# An antibody Fv against an Stn1 C-terminal domain

The target was an Stn1 C-terminal domain-containing protein from Biomphalaria: MCILMQKDASAKTDDLETAKRDALETLTSVLLHLESSNGCVLSRPGQIFEVIRPGCPLANKVMAIINEACAGGKNAERGCHRLQVEDTLRRSRDYSSVPACVVTYLLDCLETSSDLFMSEPQRYMALQT

The starting Fv, with heavy (HC) and light (LC) chains each numbered sequentially, was: VH: EVQLLESGGDLIQPGGSLRLSCAASGVTLSDNNMSWVRQAPGKGLEWVSIILIKGKTFYADSVKGRFTISRDNSKNTLYLQMHSLRAEDTAVYYCARGDGNLAMDVWGKGTTVTVSS VL: DIVMTQSPSFLSASVGDRVTITCRASQGIRNKLAWYQQKPGKAPKLLIQAADTLQSGVPSRFSGSGSGTEFTLTISSLQPEDFATYYCQQTKVLPLTFGQGTKVEIK

Here is the predicted structure of the unmutated complex.
Amino acid sequence: MCILMQKDASAKTDDLETAKRDALETLTSVLLHLESSNGCVLSRPGQIFEVIRPGCPLANKVMAIINEACAGGKNAERGCHRLQVEDTLRRSRDYSSVPACVVTYLLDCLETSSDLFMSEPQRYMALQT
Amino acid sequence: EVQLLESGGDLIQPGGSLRLSCAASGVTLSDNNMSWVRQAPGKGLEWVSIILIKGKTFYADSVKGRFTISRDNSKNTLYLQMHSLRAEDTAVYYCARGDGNLAMDVWGKGTTVTVSS
Amino acid sequence: DIVMTQSPSFLSASVGDRVTITCRASQGIRNKLAWYQQKPGKAPKLLIQAADTLQSGVPSRFSGSGSGTEFTLTISSLQPEDFATYYCQQTKVLPLTFGQGTKVEIK
Repeated sequence: MCILMQKDASAKTDDLETAKRDALETLTSVLLHLESSNGCVLSRPGQIFEVIRPGCPLANKVMAIINEACAGGKNAERGCHRLQVEDTLRRSRDYSSVPACVVTYLLDCLETSSDLFMSEPQRYMALQT
Repeated sequence: EVQLLESGGDLIQPGGSLRLSCAASGVTLSDNNMSWVRQAPGKGLEWVSIILIKGKTFYADSVKGRFTISRDNSKNTLYLQMHSLRAEDTAVYYCARGDGNLAMDVWGKGTTVTVSS
Repeated sequence: DIVMTQSPSFLSASVGDRVTITCRASQGIRNKLAWYQQKPGKAPKLLIQAADTLQSGVPSRFSGSGSGTEFTLTISSLQPEDFATYYCQQTKVLPLTFGQGTKVEIK
């Protein structure tokens, strides 16, 4: 990427802009593939990709969903089912199009960091908060 | 230094009731996930119950409906109230502190419950 | 429930031997596995959590490895004080479950 941006001379300015555009398109394609195959990044409006990890914006949203579900409701004592997380995200303004593999990757990350545990298969609760 | 000390184990007839206590020092019980684990004579370890920091409780199916885990924060003491005791409840009962990964990093010395006619 | 199966159930070895104990989970548990040592008449002692994280005060001859469904506890040079029963435990989902134990006897 940096090599393409080091081209010389103003007469080659169109070649540099074309190479920059091609590199950005390639990077975007790789990140979209990473999103769909791994779930470790999330595409956002404006050609932004969020890195999925504890404390990222999606992680904060998902933790809030789980904590609210566990604070009340008929099944609050059992933990928040993964499908309820996905359903709540689908109805949200900002995260209506989050792929299931991104939710899987995020939930695995939050378990690894000990933010969550499974109270039952596919049901999550906050462990420490 | 964190220390856990169980008490209340006894010989009791089937159908009886018993309350186990676990006194803690060097740790505030309400800041920790706490578990009961039992070990029948000559057998392995079996998780019995957990109380989470926020007070929510969970039980193994073998004791659900018969045992109740609780704590008294003013006494810094964990309890296991046992009802409808059966011969298969005969075991050494340990209280244990869960760490951030639910591994049990501090254990008491255990108290023995024997259920026999 | 996640069934944890240890092998072997019994093990005889000499002082200085390298000892390996295996633990298999009935379904994937990532790295959510703990190892305990229990000597006769004593409470269990946590050796390793998160599959490979050695607890403070545990001798460096103990190590853990594995992820997913297959896990190993290794004692690189067995000492007389390592005579004990060893348990694995999954910490991924309730109910928390232990392996059946591996009794290590010193020849």

All structures and outcomes here are model predictions, untested by experiment.

The Fv sat across a helix, a pair of strands and the target's C-terminal tail. LC R30 and K92 formed salt bridges with the helix's acidic face, at target D108 and E111. HC L52, F58, L102 and LC L94 gathered around target F117 on a strand, while HC N101 hydrogen-bonded to target S114 and HC K54 reached target T129.

## The tail and the F117 strand

The first design combined HC I53->W, HC G100->M and LC V93->K. I53 had grazed target L127 and Q128, the G100 backbone had bonded to S114, and V93 had rested against M118 and E120. Judged against the starting design, its predicted hold was looser. The model could not place it reliably, leaving the cause open.

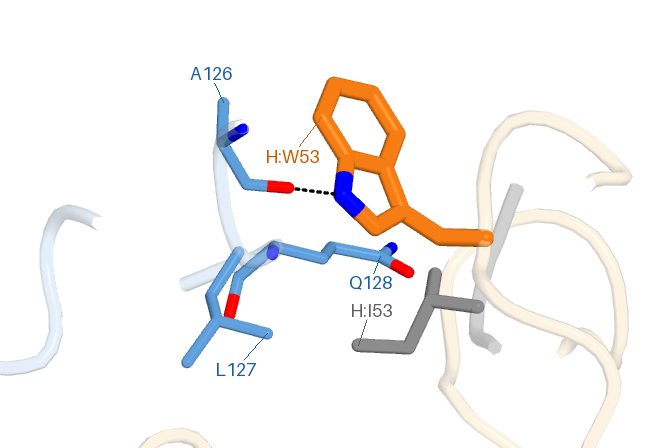
HC I53->W near target A126, L127 and Q128, with the old side chain gray, the new one orange and target residues blue. Throughout, dashed lines are the polar contacts of just the one model drawn; the text follows the consensus of the predictions, so the two can differ.

Next came LC K32->A and LC L94->R. K32 had lain against target E111 and bonded to its backbone; L94 had touched F117 and shared a backbone hydrogen bond with M118. According to the prediction, this design bound worse than the current lead, still the starting Fv. Its pose was uncertain, but alanine probably gave up packing, and arginine brought charge to a nonpolar patch.

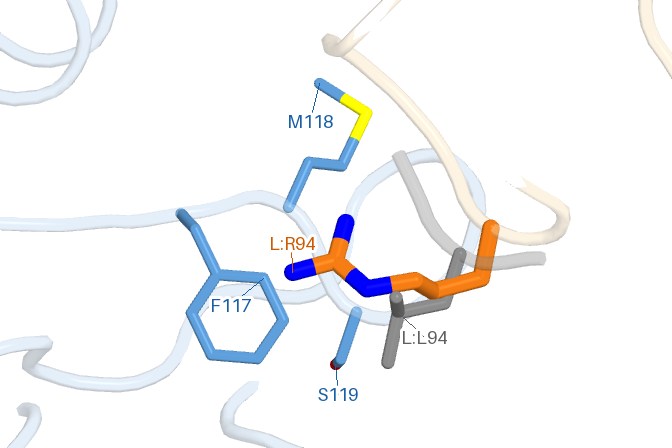
LC L94->R beside target F117, M118 and S119.

HC L102->Y and LC L94->Y replaced two leucines that flanked target F117, with L102 also reaching L127. The modelled grip was looser than before. No dependable pose emerged; two phenol rings may have crowded the site or buried unpaired hydroxyls.

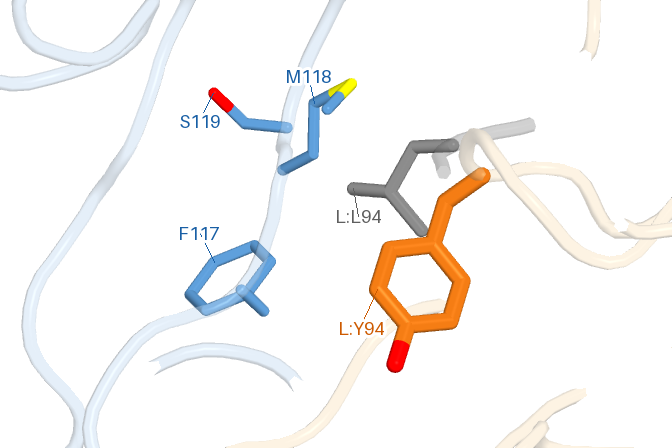
LC L94->Y near target F117, M118 and S119.

HC F58->Q accompanied LC L94->W, again at the M118 backbone pairing. F58 had covered target F117, S119 and M125. On evaluation, this design was expected to bind more weakly than the current lead. Its placement was unresolved, though glutamine would plausibly cover that hydrophobic surface less well than a ring.

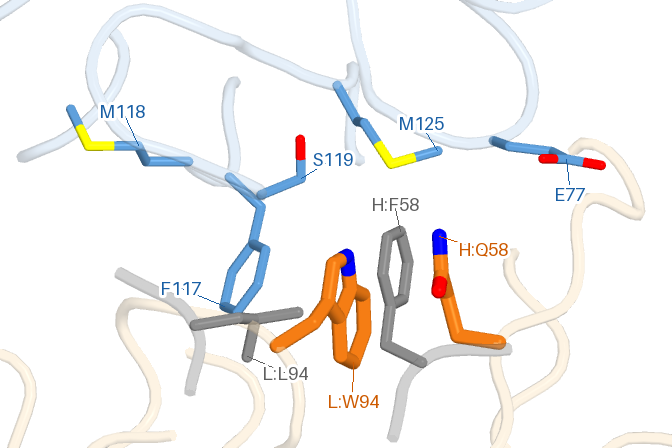
LC L94->W and HC F58->Q with target E77, F117, M118, S119 and M125.

## The acidic helix and its neighbours

HC F58->T, LC R30->Y and LC K92->F changed that same ring, along with R30's salt bridges to target D108 and E111 and K92's to E111. Predicted binding dropped. There was no trustworthy pose, but removing both positive charges probably cost attraction to the helix.

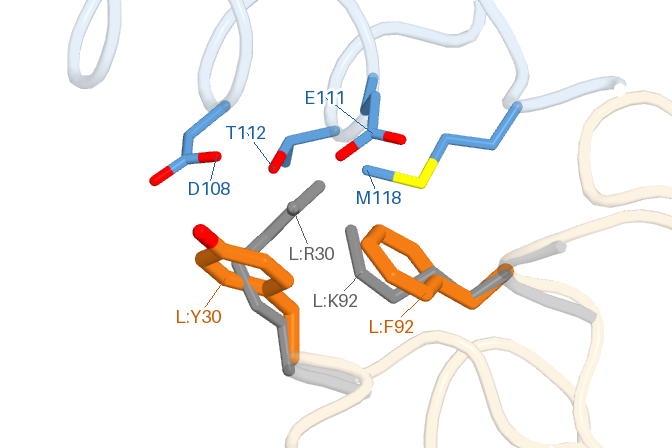
LC R30->Y and K92->F, laid onto the earlier pose, with target D108, E111, T112 and M118.

LC R30->E reversed the charge facing target D108 and E111, and LC L94->Y replaced the leucine on F117. Against the current lead, the computed hold was looser. The model settled on no arrangement; repulsion between carboxylates was a likely factor, although the tyrosine could also have contributed.

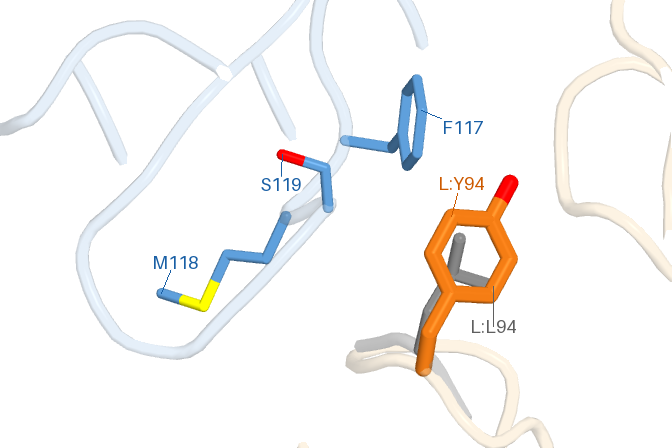
LC L94->Y, overlaid on the earlier pose, beside target F117, M118 and S119.

The next design carried HC N101->H, HC L102->R, LC R30->H and LC L94->P. The original residues had engaged target S114, F117/L127, D108/E111 and F117/M118, respectively. The prediction had it binding worse than the current lead. Its geometry stayed unclear. Proline lacks the amide hydrogen for backbone pairing, and histidine is mostly neutral, so several anchors may have weakened together.

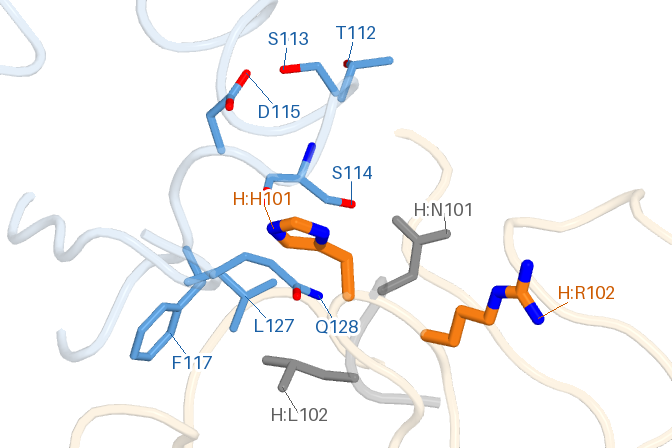
HC N101->H and L102->R, laid onto the earlier pose, near target T112, S114, F117 and L127.

## CDR-H3 between helix and tail

HC N101->Q lengthened the amide bonded to target S114, and HC L102->F changed the leucine against F117 and L127. The predicted grip was tighter than before, and this became the current lead. Q101 kept the S114 bond, leaned on T112 and reached the backbone of E111 and T112. F102 retained the leucine's partners. LC K32 traded E111 for a bond to T112, and HC K54 lost its T129 hydrogen bond. Longer polar reach and a broader nonpolar face could both have helped; they were not tested separately.

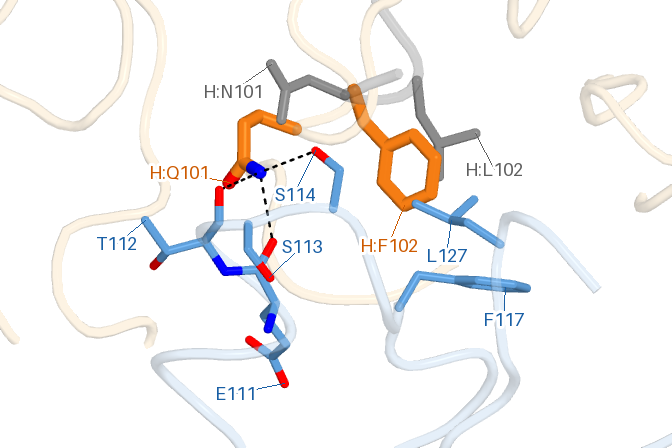
HC N101->Q and L102->F among target E111, T112, S113, S114, F117 and L127.

Onto that lead went HC N33->F, K54->R and G100->Q, plus LC R30->Y. N33 had brushed target L127, K54 had rested on T129, G100 had skimmed E111, S114 and L127, and R30 had paired with D108. This design was predicted to bind far more weakly than the current lead. No credible pose explained it, though the missing R30 charge was again a suspect.

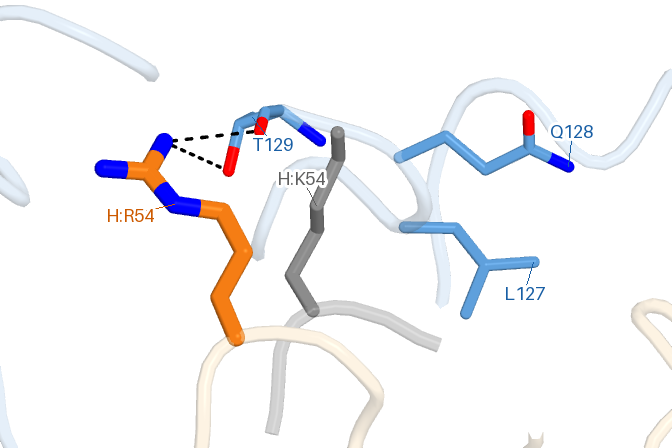
HC K54->R near target L127, Q128 and T129.

HC F102->I and LC R30->Y altered the ring against target F117 and L127 and the salt bridge to D108. Computed binding dropped steeply. The complex could not be modelled with confidence. Branched isoleucine may have fitted poorly, and tyrosine could not replace the ion pair.

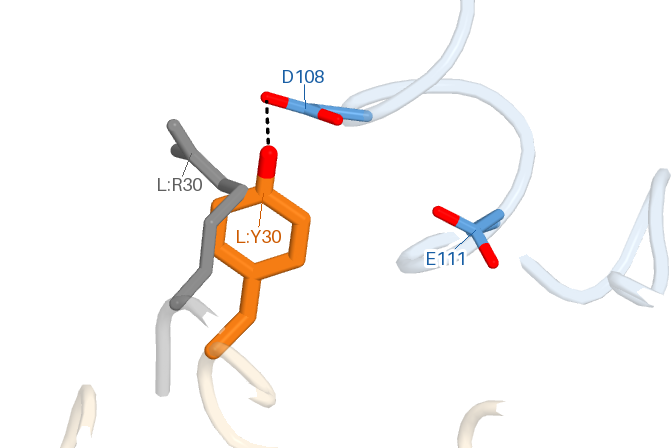
LC R30->Y facing target D108 and E111.

## The rim and the CDR-L3 edge

HC K54->D, HC D99->H and LC K32->F came together. K54 had touched target T129, D99 had no steady partner, and K32 had a salt bridge to D108 and a hydrogen bond to T112. Judged against the current lead, the predicted hold was far firmer, and all three mutations were carried forward. F32 lay against E111, D54 only grazed Q128, and H99 made no lasting contact. HC I53 settled onto Q128 and T129 and LC R30 gained a bond to the D108 backbone, while HC K56 and Q101 lost bonds to the target backbone. Better packing at the helix and tail may have outweighed the lost polar contacts, but no single mutation could be credited.

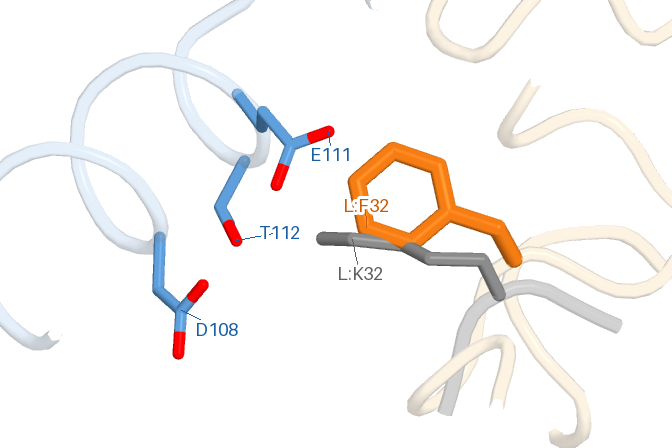
LC K32->F beside target D108, E111 and T112.

HC D54->N, HC G100->H and LC L94->A followed. D54 and G100 had lightly touched target Q128 and S114, respectively; L94 had packed against F117 and S119 and paired with the M118 backbone. According to the model, this design bound worse than the current lead. N54 gained bonds to the backbone of A126 and L127, but H100 found no steady partner and A94 scarcely reached the strand. HC I53, LC K92 and LC V93 also lost packing. The new bonds apparently did not repay those losses.

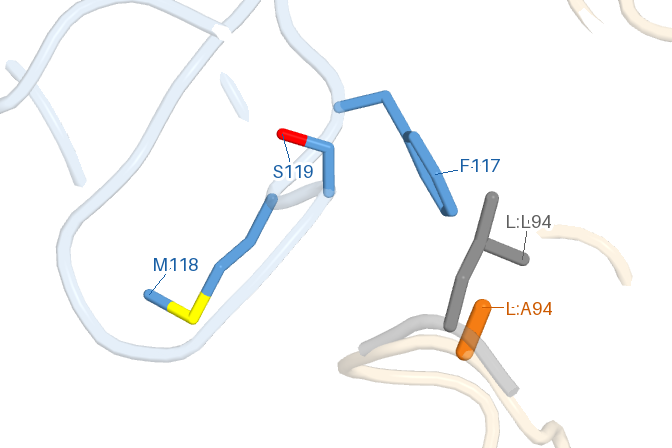
LC L94->A beside target F117, M118 and S119.

The next mutations were HC D31->N, HC G100->R, LC N31->K and LC T91->Y. Only G100 had any steady contact, a faint one with target S114. The expected grip was tighter than before, making this the current lead. R100 skimmed S113, S114 and L127, and the other three stayed out of contact. HC Q101 regained bonds to S114 and the E111 backbone, while LC K92 slipped off M118. The mutated residues' contacts hardly explained the gain; added positive charge near an acidic site, or a better-positioned CDR-H3, might have.

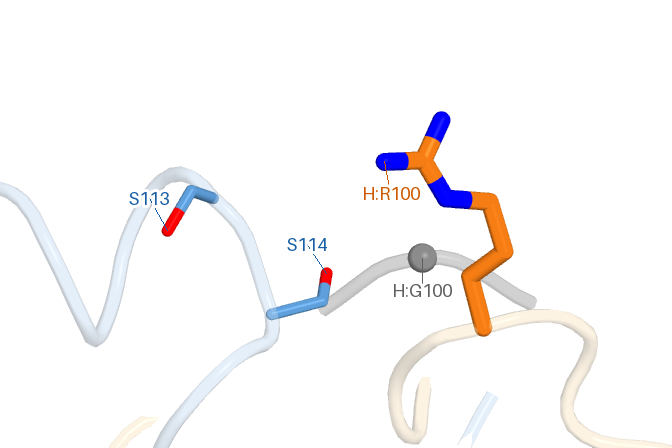
HC G100->R near target S113 and S114.

HC R100->I was combined with LC F32->G, K92->S and L94->Y. R100 had brushed target S113, S114 and L127, F32 and K92 had engaged E111, and L94 had held M118 and S119. Once evaluated, this design was predicted to bind far more weakly than the current lead. Its pose was indeterminate, but losing both a ring and a charge at E111 probably contributed.

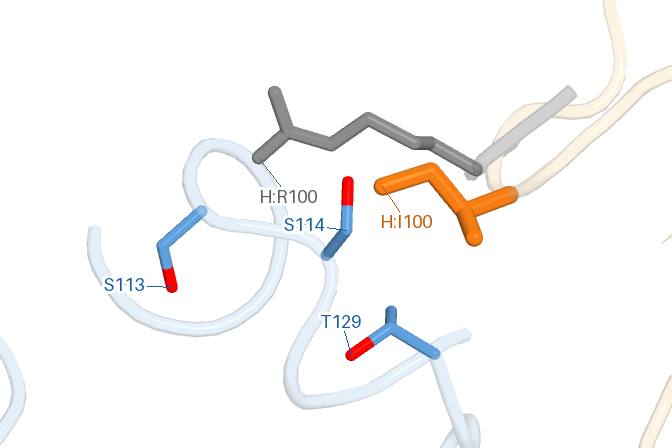
HC R100->I, overlaid on the earlier pose, with target S113, S114 and T129.

## The whole interface

The best design overall carried HC D31->N, K54->D, D99->H, G100->R, N101->Q and L102->F, with LC N31->K, K32->F and T91->Y. It was predicted to bind far better than the start, with a confidently modelled interface.

Its sequence was: VH: EVQLLESGGDLIQPGGSLRLSCAASGVTLSNNNMSWVRQAPGKGLEWVSIILIDGKTFYADSVKGRFTISRDNSKNTLYLQMHSLRAEDTAVYYCARGHRQFAMDVWGKGTTVTVSS VL: DIVMTQSPSFLSASVGDRVTITCRASQGIRKFLAWYQQKPGKAPKLLIQAADTLQSGVPSRFSGSGSGTEFTLTISSLQPEDFATYYCQQYKVLPLTFGQGTKVEIK

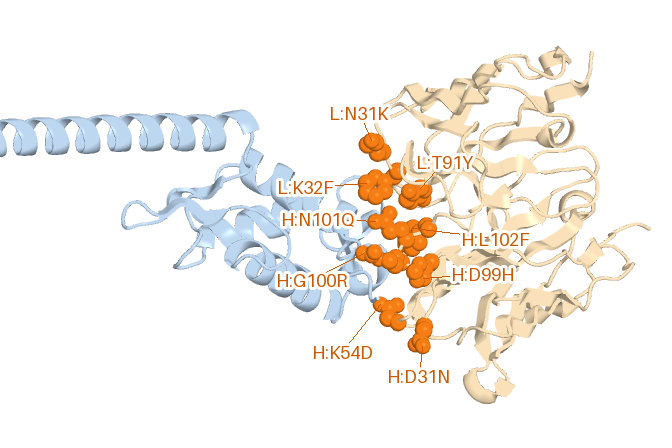
The final complex, target pale blue and binder pale orange, with side chains that differ from the start as orange spheres.

The predictions favored positive charges at LC R30 and K92 against target D108 and E111, with a ring at LC 32 packing on E111. They favored nonpolar cover from HC L52, F58 and F102 around target F117, and a long amide at HC 101 reaching S114 and the helix end. LC V93 and L94 held the strand, including the M118 backbone pairing, and HC I53 held the tail.

They disfavored removing those charges, shrinking LC 32, making HC 58 polar, or replacing LC L94, whether with larger, smaller, charged or proline residues. Because every design changed several positions, these preferences remain inferences from combinations.